# Antibody Fv edits against archaeal protein translation factor SUI1 homolog

Target, the SUI1 homolog: MPEICPKCGLPKEICACDILDKEEVRKIKVYATKKRFRKLVTIIEGLDGERLEQTAKELKQKLACGGTVKDGVIILQGNHTQKMKAMLKAQNYPEESITVIYGLN

Starting heavy and light chains, each numbered sequentially: VH: EVQLVQSGAEVKKPGSSVKVSCKASGGSWIFFLISWVRQAPGQGLEWMGGILPFWDYINYAQKFQGRVTITADESTSTAYMELSSLRSEDTAVYYCARMSVTLTRPDDESWGQGTLVTVSS VL: NFMLTQPHSVSESPGKTVTISCTRSSGSITKYYVYWYQQRPGSAPTTVIYRNNKRPSGVPDRFSGSIDSSSNSASLTISGLKTEDEADYYCQSFDYSKDRYVFGGGTKLTVL

In silico complex, binder last:
Amino acid sequence: MPEICPKCGLPKEICACDILDKEEVRKIKVYATKKRFRKLVTIIEGLDGERLEQTAKELKQKLACGGTVKDGVIILQGNHTQKMKAMLKAQNYPEESITVIYGLN
Amino acid sequence: EVQLVQSGAEVKKPGSSVKVSCKASGGSWIFFLISWVRQAPGQGLEWMGGILPFWDYINYAQKFQGRVTITADESTSTAYMELSSLRSEDTAVYYCARMSVTLTRPDDESWGQGTLVTVSS
Amino acid sequence: NFMLTQPHSVSESPGKTVTISCTRSSGSITKYYVYWYQQRPGSAPTTVIYRNNKRPSGVPDRFSGSIDSSSNSASLTISGLKTEDEADYYCQSFDYSKDRYVFGGGTKLTVL
Repeated sequence: MPEICPKCGLPKEICACDILDKEEVRKIKVYATKKRFRKLVTIIEGLDGERLEQTAKELKQKLACGGTVKDGVIILQGNHTQKMKAMLKAQNYPEESITVIYGLN
Repeated sequence: EVQLVQSGAEVKKPGSSVKVSCKASGGSWIFFLISWVRQAPGQGLEWMGGILPFWDYINYAQKFQGRVTITADESTSTAYMELSSLRSEDTAVYYCARMSVTLTRPDDESWGQGTLVTVSS
Repeated sequence: NFMLTQPHSVSESPGKTVTISCTRSSGSITKYYVYWYQQRPGSAPTTVIYRNNKRPSGVPDRFSGSIDSSSNSASLTISGLKTEDEADYYCQSFDYSKDRYVFGGGTKLTVL
């Protein structure tokens, strides 16, 4: 049985209730997560749709990783959260608009 | 904004099954809880179950355990609810709803237009 | 399992304030988030309060939610009532024992 968050009823490994209560949520969110029985991925949300595909292409090239754009977000193979704020800044995204969430997996 | 469009109304005989679809467009959906909620004529809302498509996490309300099957197809952005062994008391409007998941868009919730399923003798 | 009990109906005049209660039968109301939904006749529900007291974009600030631990209840308060607020209102919370969501019975709001 998966552990369940008592506040929202979701599995604890994907619940961010404690983080959302403490942090100001910014437009661009970066976090690592995994599908059941799968490898970690890095999710990047909140990017402008016009730049989304180009940003994903550049991130995949610079990180030498696989990934895709699905459902309006970038999904990268592996955990790249440590590097992501700097990499998005290098792609001319305002650092002040980026929140990296480390404790979600 | 995400729009949820459901399949059309259905008329079913007792003992049969129905499968209702819920297609998302215009935004992110696979990181949200997709719930199925029904409403019998003149009655309130009743949660049937839900799916988190990206995580393949599925749960069902106890009342419907064994009769309901909820699935999602990420490639078509479509969720499905199948209810078997239909009875006249299953006549209701069936809604899908994209409910917020705490990670991504806690305030971005939407509901489909509803699908009337009529079960008659 | 638990139930969420709402008054069957409430009514109030335009410009006034109404409070709709949602009482949890077992377990603490403070332990689980409460959501509120508005349903106008012939329409799908819409969310007016999430996570106890937060408003989605586009919901007027005259809608507010609160939690009262002493009565083990949640409340939806609508101030400055308008005729467009006439609808059914449902609270929702979580059933911790069965990993499922529970709706209240609904409250019909009439604005006279």

All structures and binding effects here were computed, not measured.

Round 1. Heavy serine 28 went to aspartate, heavy phenylalanine 54 to threonine and light tyrosine 32 to arginine. On the target, Ser28 had touched Asp71, Phe54 had touched Lys35 and Val41, and Tyr32 had touched Pro6. The variant showed poorer predicted binding. No reliable pose emerged; lost aromatic packing or repulsion from target Asp71 may have contributed.

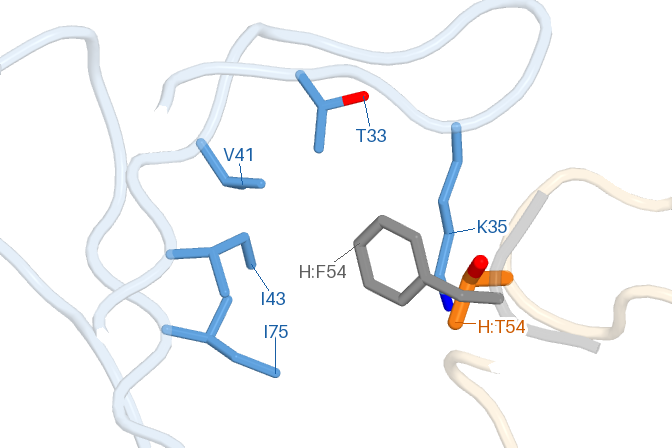
Heavy phenylalanine 54 to threonine, overlaid on the earlier pose, with the old side chain gray, the new orange and target residues, including Lys35 and Val41, blue. Throughout, dashed lines are the polar contacts of just the one model drawn; the discussion ignores those that don't recur across predictions.

Round 2. Heavy isoleucine 30 went to arginine, heavy phenylalanine 54 to valine and heavy leucine 103 to histidine. Ile30 had met target Lys70 and Asp71, and Leu103 target Ala16 and Tyr31. With these edits, modelled binding went down. The complex was too uncertain to suggest which mattered.

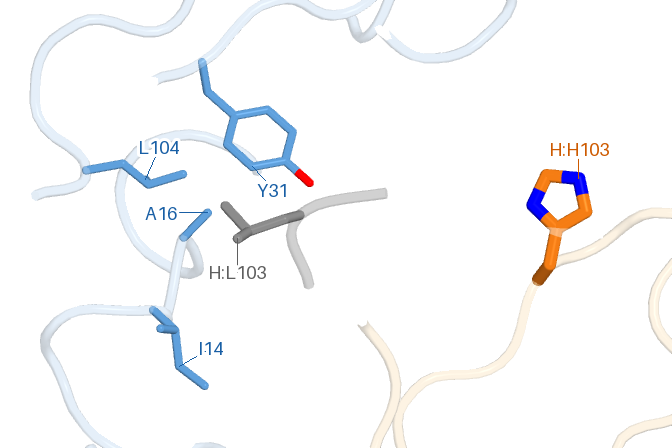
Heavy leucine 103 to histidine, overlaid near target Ala16 and Tyr31.

Round 3. Heavy phenylalanine 54, which lay against target Lys35 and Val41, went to isoleucine. Predicted affinity stood below that of the current lead. The new contacts were unresolved, but hydrophobicity alone apparently could not replace the ring.

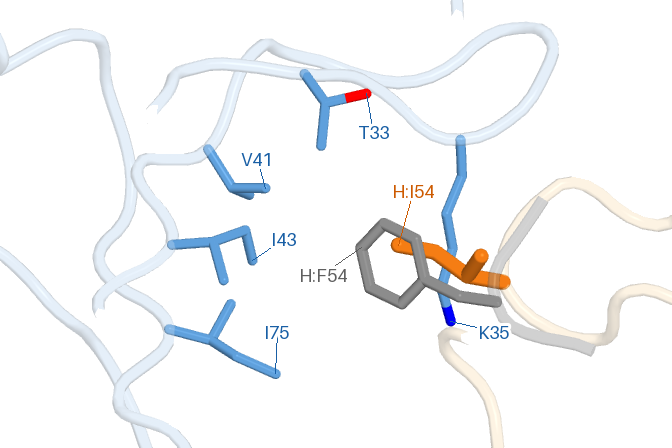
Heavy phenylalanine 54 to isoleucine, overlaid near target Lys35 and Val41.

Round 4. Heavy glycine 27 went to tyrosine, light tyrosine 32 to glutamate and light arginine 51 to methionine. Gly27 had grazed target Asp71, Tyr32 had covered target Pro6, and Arg51 had touched target Leu20 and formed a salt bridge with Asp21. The variant showed far poorer computed binding. It could not be placed reliably. Neutral methionine cannot keep that bridge, one possible cause among several.

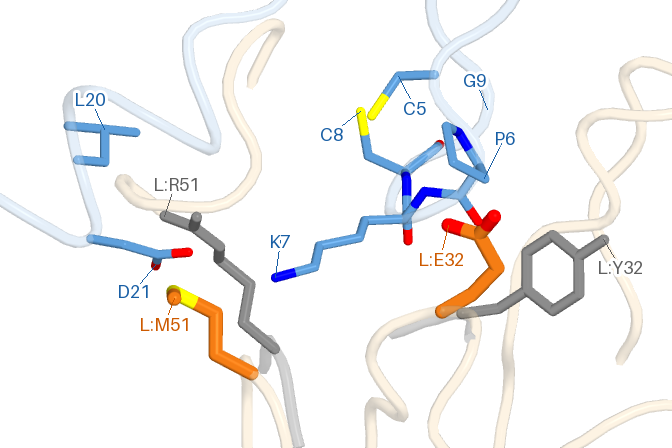
Light arginine 51 to methionine and tyrosine 32 to glutamate, overlaid near target Pro6, Leu20 and Asp21.

Round 5. Heavy leucine 52, resting on target Pro11 and Ile14, went to methionine. With this edit, predicted binding fell. No dependable structure resulted, though a longer, more flexible chain may fit this nonpolar patch less snugly.

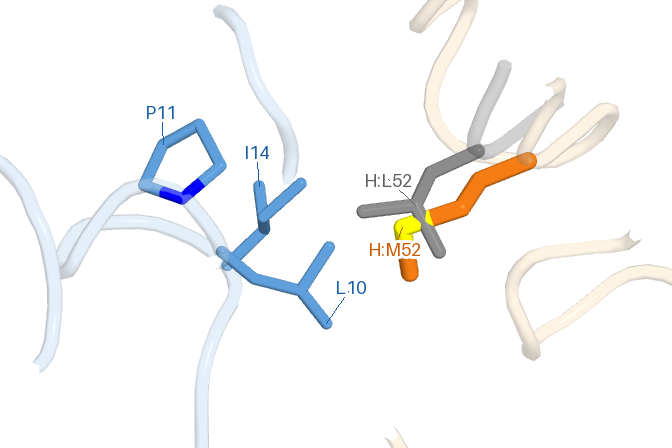
Heavy leucine 52 to methionine, with target Leu10, Pro11 and Ile14.

Round 6. Heavy serine 28 went to glycine, heavy phenylalanine 31 to histidine and light tyrosine 32 to arginine. Phe31 had covered target Ile43, Val73 and Ile75, while the other two met Asp71 and Pro6. Modelled affinity stood below the current lead's. The pose was uncertain; polar histidine plausibly suited those aliphatic residues poorly, but it was not tested alone.

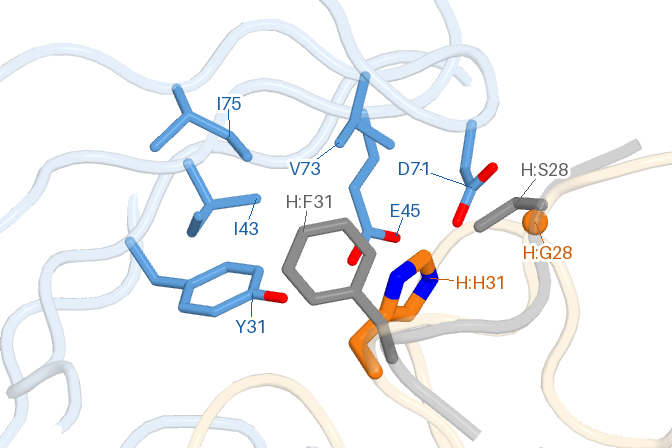
Heavy phenylalanine 31 to histidine and serine 28 to glycine, with target Ile43, Asp71, Val73 and Ile75.

Round 7. Heavy isoleucine 30 went to histidine. It had leaned on target Lys70 and hydrogen-bonded through its backbone to Asp71. The variant showed essentially unchanged predicted binding and was not kept. Histidine retained both contacts and added packing and a hydrogen bond with target Asp71, while heavy Glu74 paired with target Lys70. The cost of shedding water from these polar groups may have offset the additions.

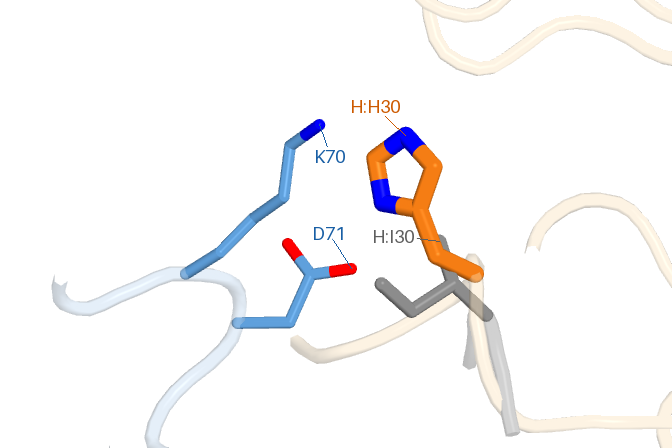
Heavy isoleucine 30 to histidine, with target Lys70 and Asp71.

Round 8. Heavy tryptophan 55, which touched target Ile14 and hydrogen-bonded to Thr33, went to serine. Once the edit was applied, computed binding dropped. There was no trustworthy pose, but serine is probably too short to do both of the indole ring's jobs.

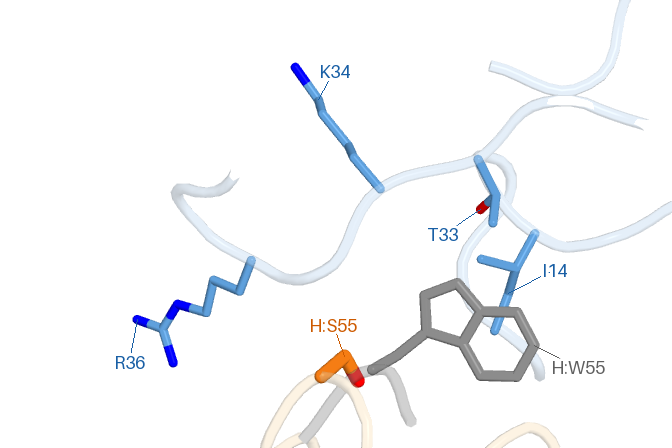
Heavy tryptophan 55 to serine, overlaid near target Ile14 and Thr33.

Round 9. Heavy phenylalanine 54, beside target Lys35 and Val41, went to proline. Expected affinity came in below the current lead's. The geometry stayed unresolved; proline removed the aromatic surface and may also have distorted the loop.

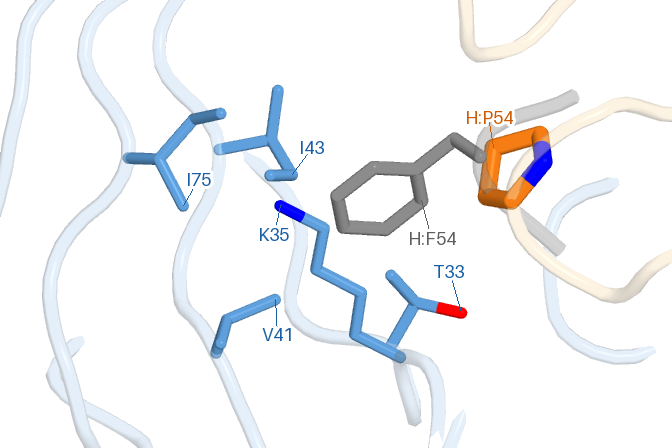
Heavy phenylalanine 54 to proline, with target Lys35 and Val41.

Round 10. Heavy leucine 103, which met target Ala16 and Tyr31 from CDR-H3, went to isoleucine. The variant showed better predicted binding and became the current lead. Ile103 lay against target Ile14, Tyr31 and Leu104. Heavy Trp55 gained packing with target Thr33 and heavy Glu74 a salt bridge to target Lys70, while heavy Ser28 left target Asp71. Branching nearer the backbone may have seated the loop better.

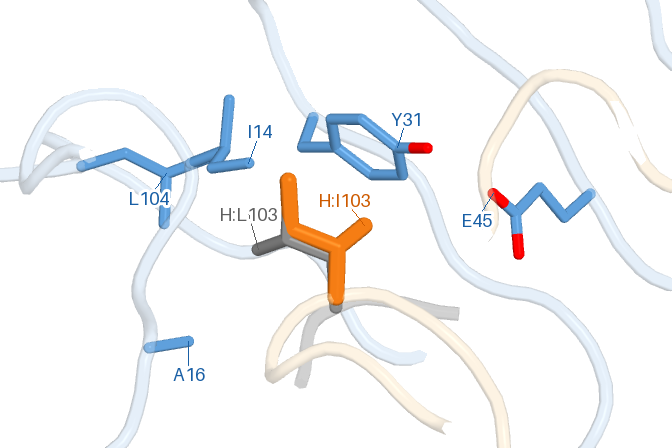
Heavy leucine 103 to isoleucine, with target Ile14, Tyr31 and Leu104.

Round 11. Heavy isoleucine 103, among target Ile14, Tyr31 and Leu104, went to glutamine. With this edit, modelled binding went down. Glutamine exchanged those contacts for a hydrogen bond to target Glu45, which apparently did not repay the lost nonpolar packing.

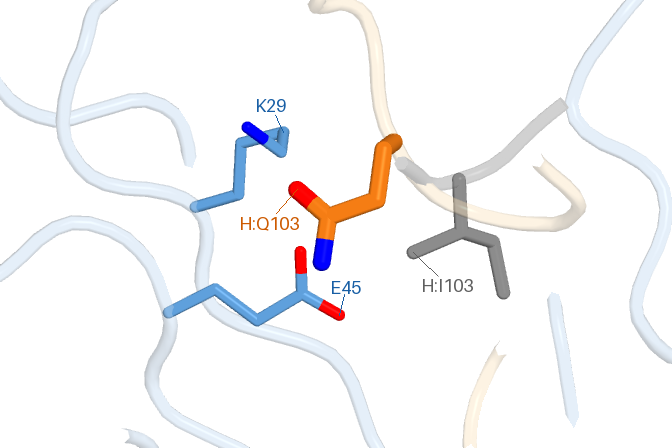
Heavy isoleucine 103 to glutamine, with the old binder overlaid on the new pose near target Lys29 and Glu45.

Round 12. Heavy leucine 52 went to isoleucine, heavy tyrosine 57 to tryptophan and light tyrosine 96 to valine. Leu52 had contacted target Leu10, Pro11 and Ile14; Tyr57, target Pro2, Ile4 and Pro11; and Tyr96, target Ile4 and Pro6. Predicted affinity stood below the current lead's. Ile52 only brushed the target, Trp57 kept just Pro11 and Val96 just Ile4. Thinner packing probably outweighed a new hydrogen bond from heavy Trp55 to the target Lys34 backbone.

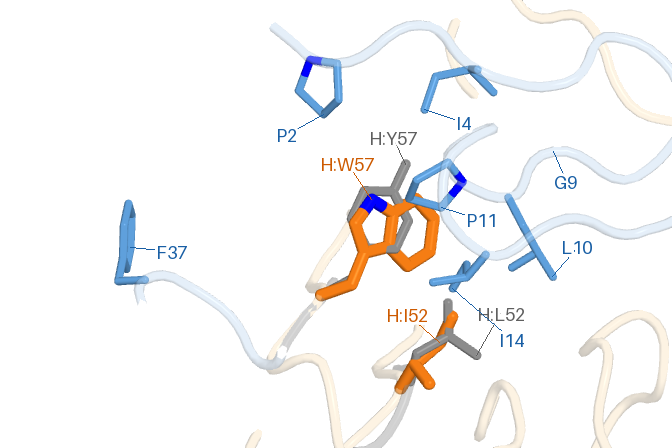
Heavy tyrosine 57 to tryptophan and leucine 52 to isoleucine, with target Pro2, Pro11 and Ile14.

Round 13. Heavy phenylalanine 54 went to leucine. In the current lead it touched target Lys35, Val41 and Ile43 and shared a backbone hydrogen bond with Arg36. The variant showed much poorer computed binding. No credible pose was found, but the result again suggested a need for the flat ring.

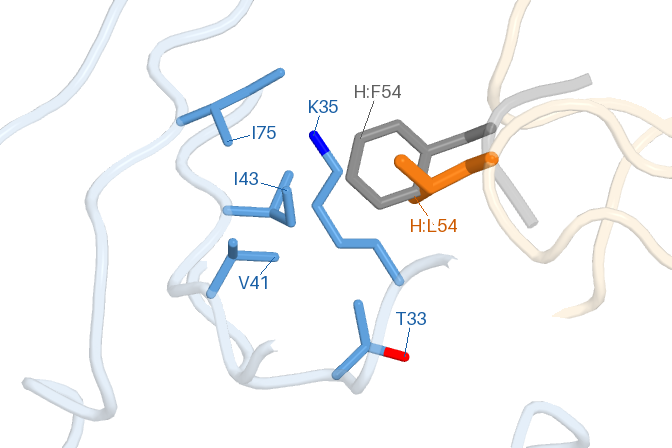
Heavy phenylalanine 54 to leucine, with target Lys35, Val41 and Ile43.

Round 14. Heavy arginine 105 went to proline, light tyrosine 33 to glutamine and light tyrosine 96 to phenylalanine. Arg105 had skimmed target Lys29, and Tyr96 had met target Ile4 and Pro6. Tyr33 had lain against target Lys7, Cys8 and Cys17, hydrogen-bonding to Asp21 and the Lys7 backbone. With these edits, predicted binding fell sharply. Without a reliable structure, losing that ring and constraining CDR-H3 were both plausible causes.

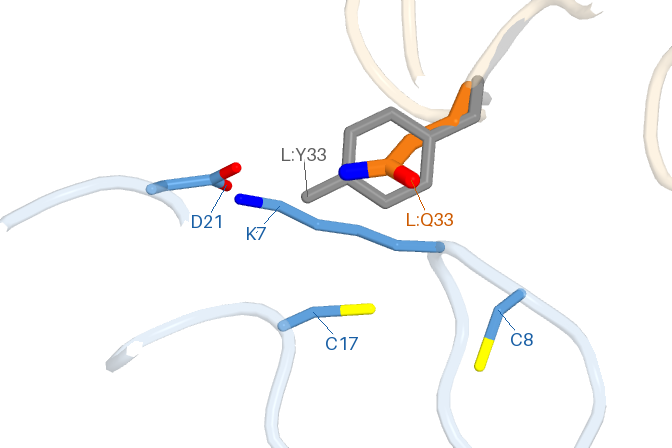
Light tyrosine 33 to glutamine, with target Lys7, Cys8, Cys17 and Asp21.

Round 15. Light phenylalanine 94, over target Cys8 and Gly9, went to tryptophan. Modelled affinity stood about level with the current lead's, and the edit was set aside. The larger ring touched target Ile4, Pro6 and Gly9, while heavy Trp55 lost its packing with target Thr33, seemingly an even trade.

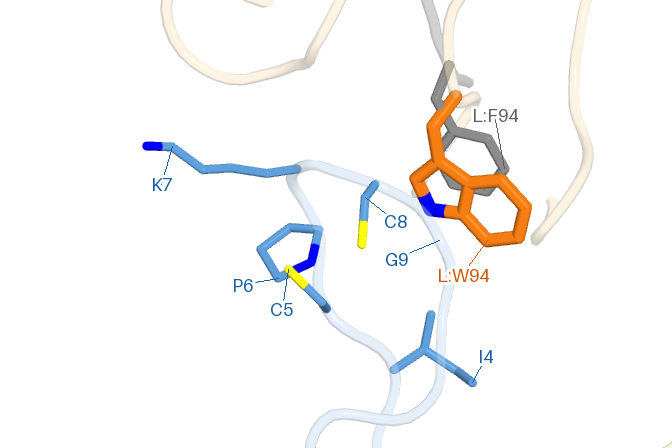
Light phenylalanine 94 to tryptophan, with target Ile4 through Gly9.

Round 16. Heavy isoleucine 30, still contacting target Lys70 and Asp71, went to serine. The variant showed better predicted binding and became the current lead, retaining heavy Ile103. Serine lost the bond to target Asp71 but touched and hydrogen-bonded to Lys70, and heavy Glu74 gained a salt bridge to target Arg36. Heavy Leu52 and Trp55 lost packing with target Ile14 and Thr33, respectively. A small polar residue may suit this charged loop better than bulkier isoleucine or histidine.

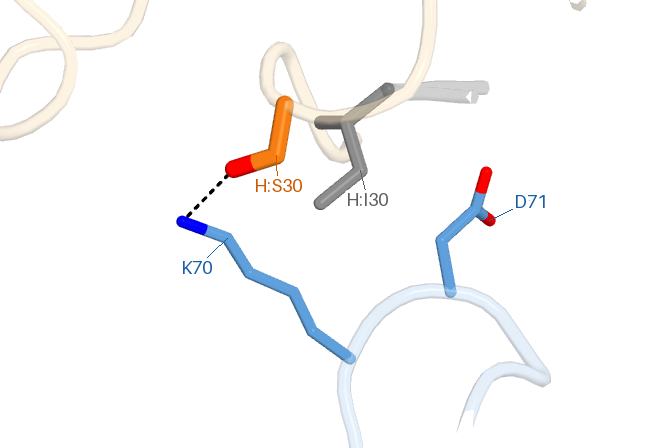
Heavy isoleucine 30 to serine, with target Lys70 and Asp71.

Round 17. Heavy phenylalanine 32 went to aspartate, heavy threonine 102 to histidine and light lysine 54 to methionine. Phe32 had touched target Asp71, and Thr102 target Glu45 and Val73; Lys54 had no lasting contact. With these edits, computed binding dropped steeply. Asp32 and Met54 made no stable contact, while His102 kept target Val73 and bonded to the Asp71 backbone. Among other shifts, heavy Ile103 left target Leu20 and heavy Thr104 lost its bond to target Gly46. Repulsion between aspartates or a displaced CDR-H3 could have been responsible.

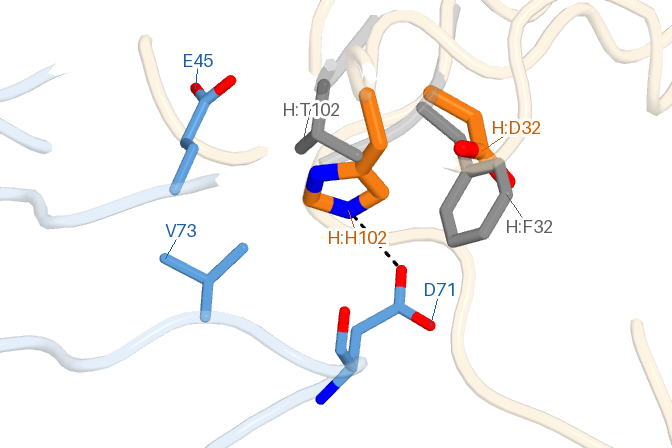
Heavy threonine 102 to histidine and phenylalanine 32 to aspartate, with target Glu45, Asp71 and Val73.

Round 18. Heavy threonine 104 went to asparagine, light phenylalanine 94 to tryptophan and light tyrosine 96 to aspartate. Thr104 had bonded to the target Gly46 backbone; Phe94 had touched target Ile4, Cys8 and Gly9, and Tyr96 target Ile4 and Pro6. Predicted affinity stood above the current lead's, and all three were kept. Asn104 bonded to the backbones of target Gly46 and Gly72, Trp94 covered target Ile4, Pro6 and Gly9, and Asp96 retained Pro6. Heavy Asp56 also reached target Arg36. Tryptophan alone had been neutral earlier, so the gain probably needed another edit or the combination.

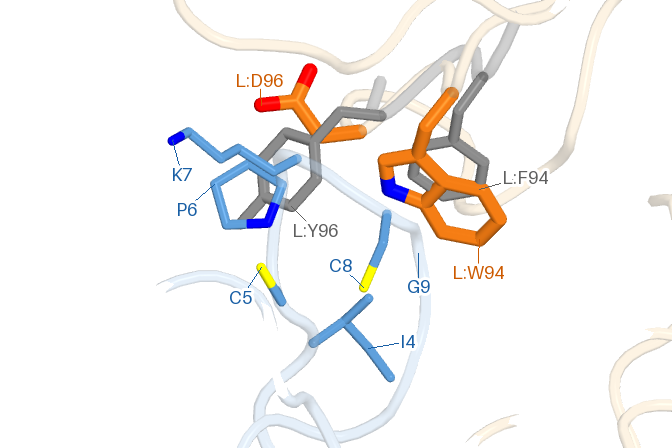
Light phenylalanine 94 to tryptophan and tyrosine 96 to aspartate, with target Ile4 through Gly9.

The best design carried heavy Ser30, Ile103 and Asn104 with light Trp94 and Asp96. It was predicted to bind far better than the start, with moderate confidence in its interface.

Final sequence: VH: EVQLVQSGAEVKKPGSSVKVSCKASGGSWSFFLISWVRQAPGQGLEWMGGILPFWDYINYAQKFQGRVTITADESTSTAYMELSSLRSEDTAVYYCARMSVTINRPDDESWGQGTLVTVSS VL: NFMLTQPHSVSESPGKTVTISCTRSSGSITKYYVYWYQQRPGSAPTTVIYRNNKRPSGVPDRFSGSIDSSSNSASLTISGLKTEDEADYYCQSWDDSKDRYVFGGGTKLTVL

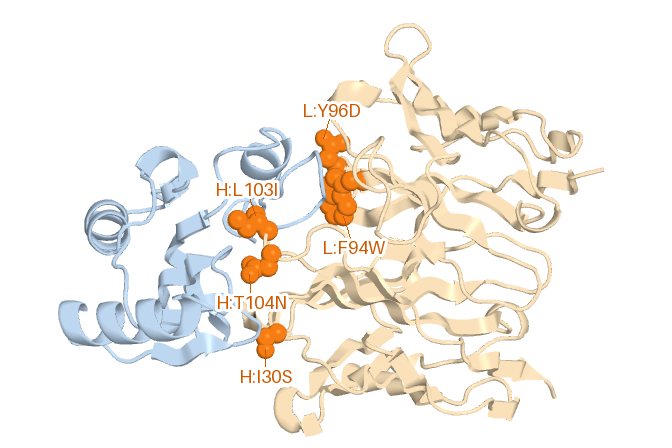
The final complex, with the target pale blue, the binder pale orange and edited side chains as orange spheres.

The predictions favored aromatic rings on the target's strands: heavy Phe54 against Lys35, Val41 and Ile43, heavy Trp55 at Thr33 and, less certainly, heavy Phe31 over Ile43, Val73 and Ile75. Branched nonpolar residues did best at heavy 52, as leucine beside target Leu10 and Pro11, and at heavy 103, as isoleucine, which ended up against target Leu20, Lys27 to Lys29, Glu45 and Gly46. Polar partners suited the loops: small heavy Ser30 at target Lys70, heavy Glu74 at target Arg36 and Lys70, and possibly heavy Asn104 at the glycine backbones. Light Tyr33 and Arg51 held target Asp21, though neither was edited alone, and light 94 accepted either ring tried. The predictions weighed against nonaromatic residues at heavy 54, shrinking heavy 55, methionine at heavy 52 and trading nonpolar packing for a hydrogen bond at heavy 103.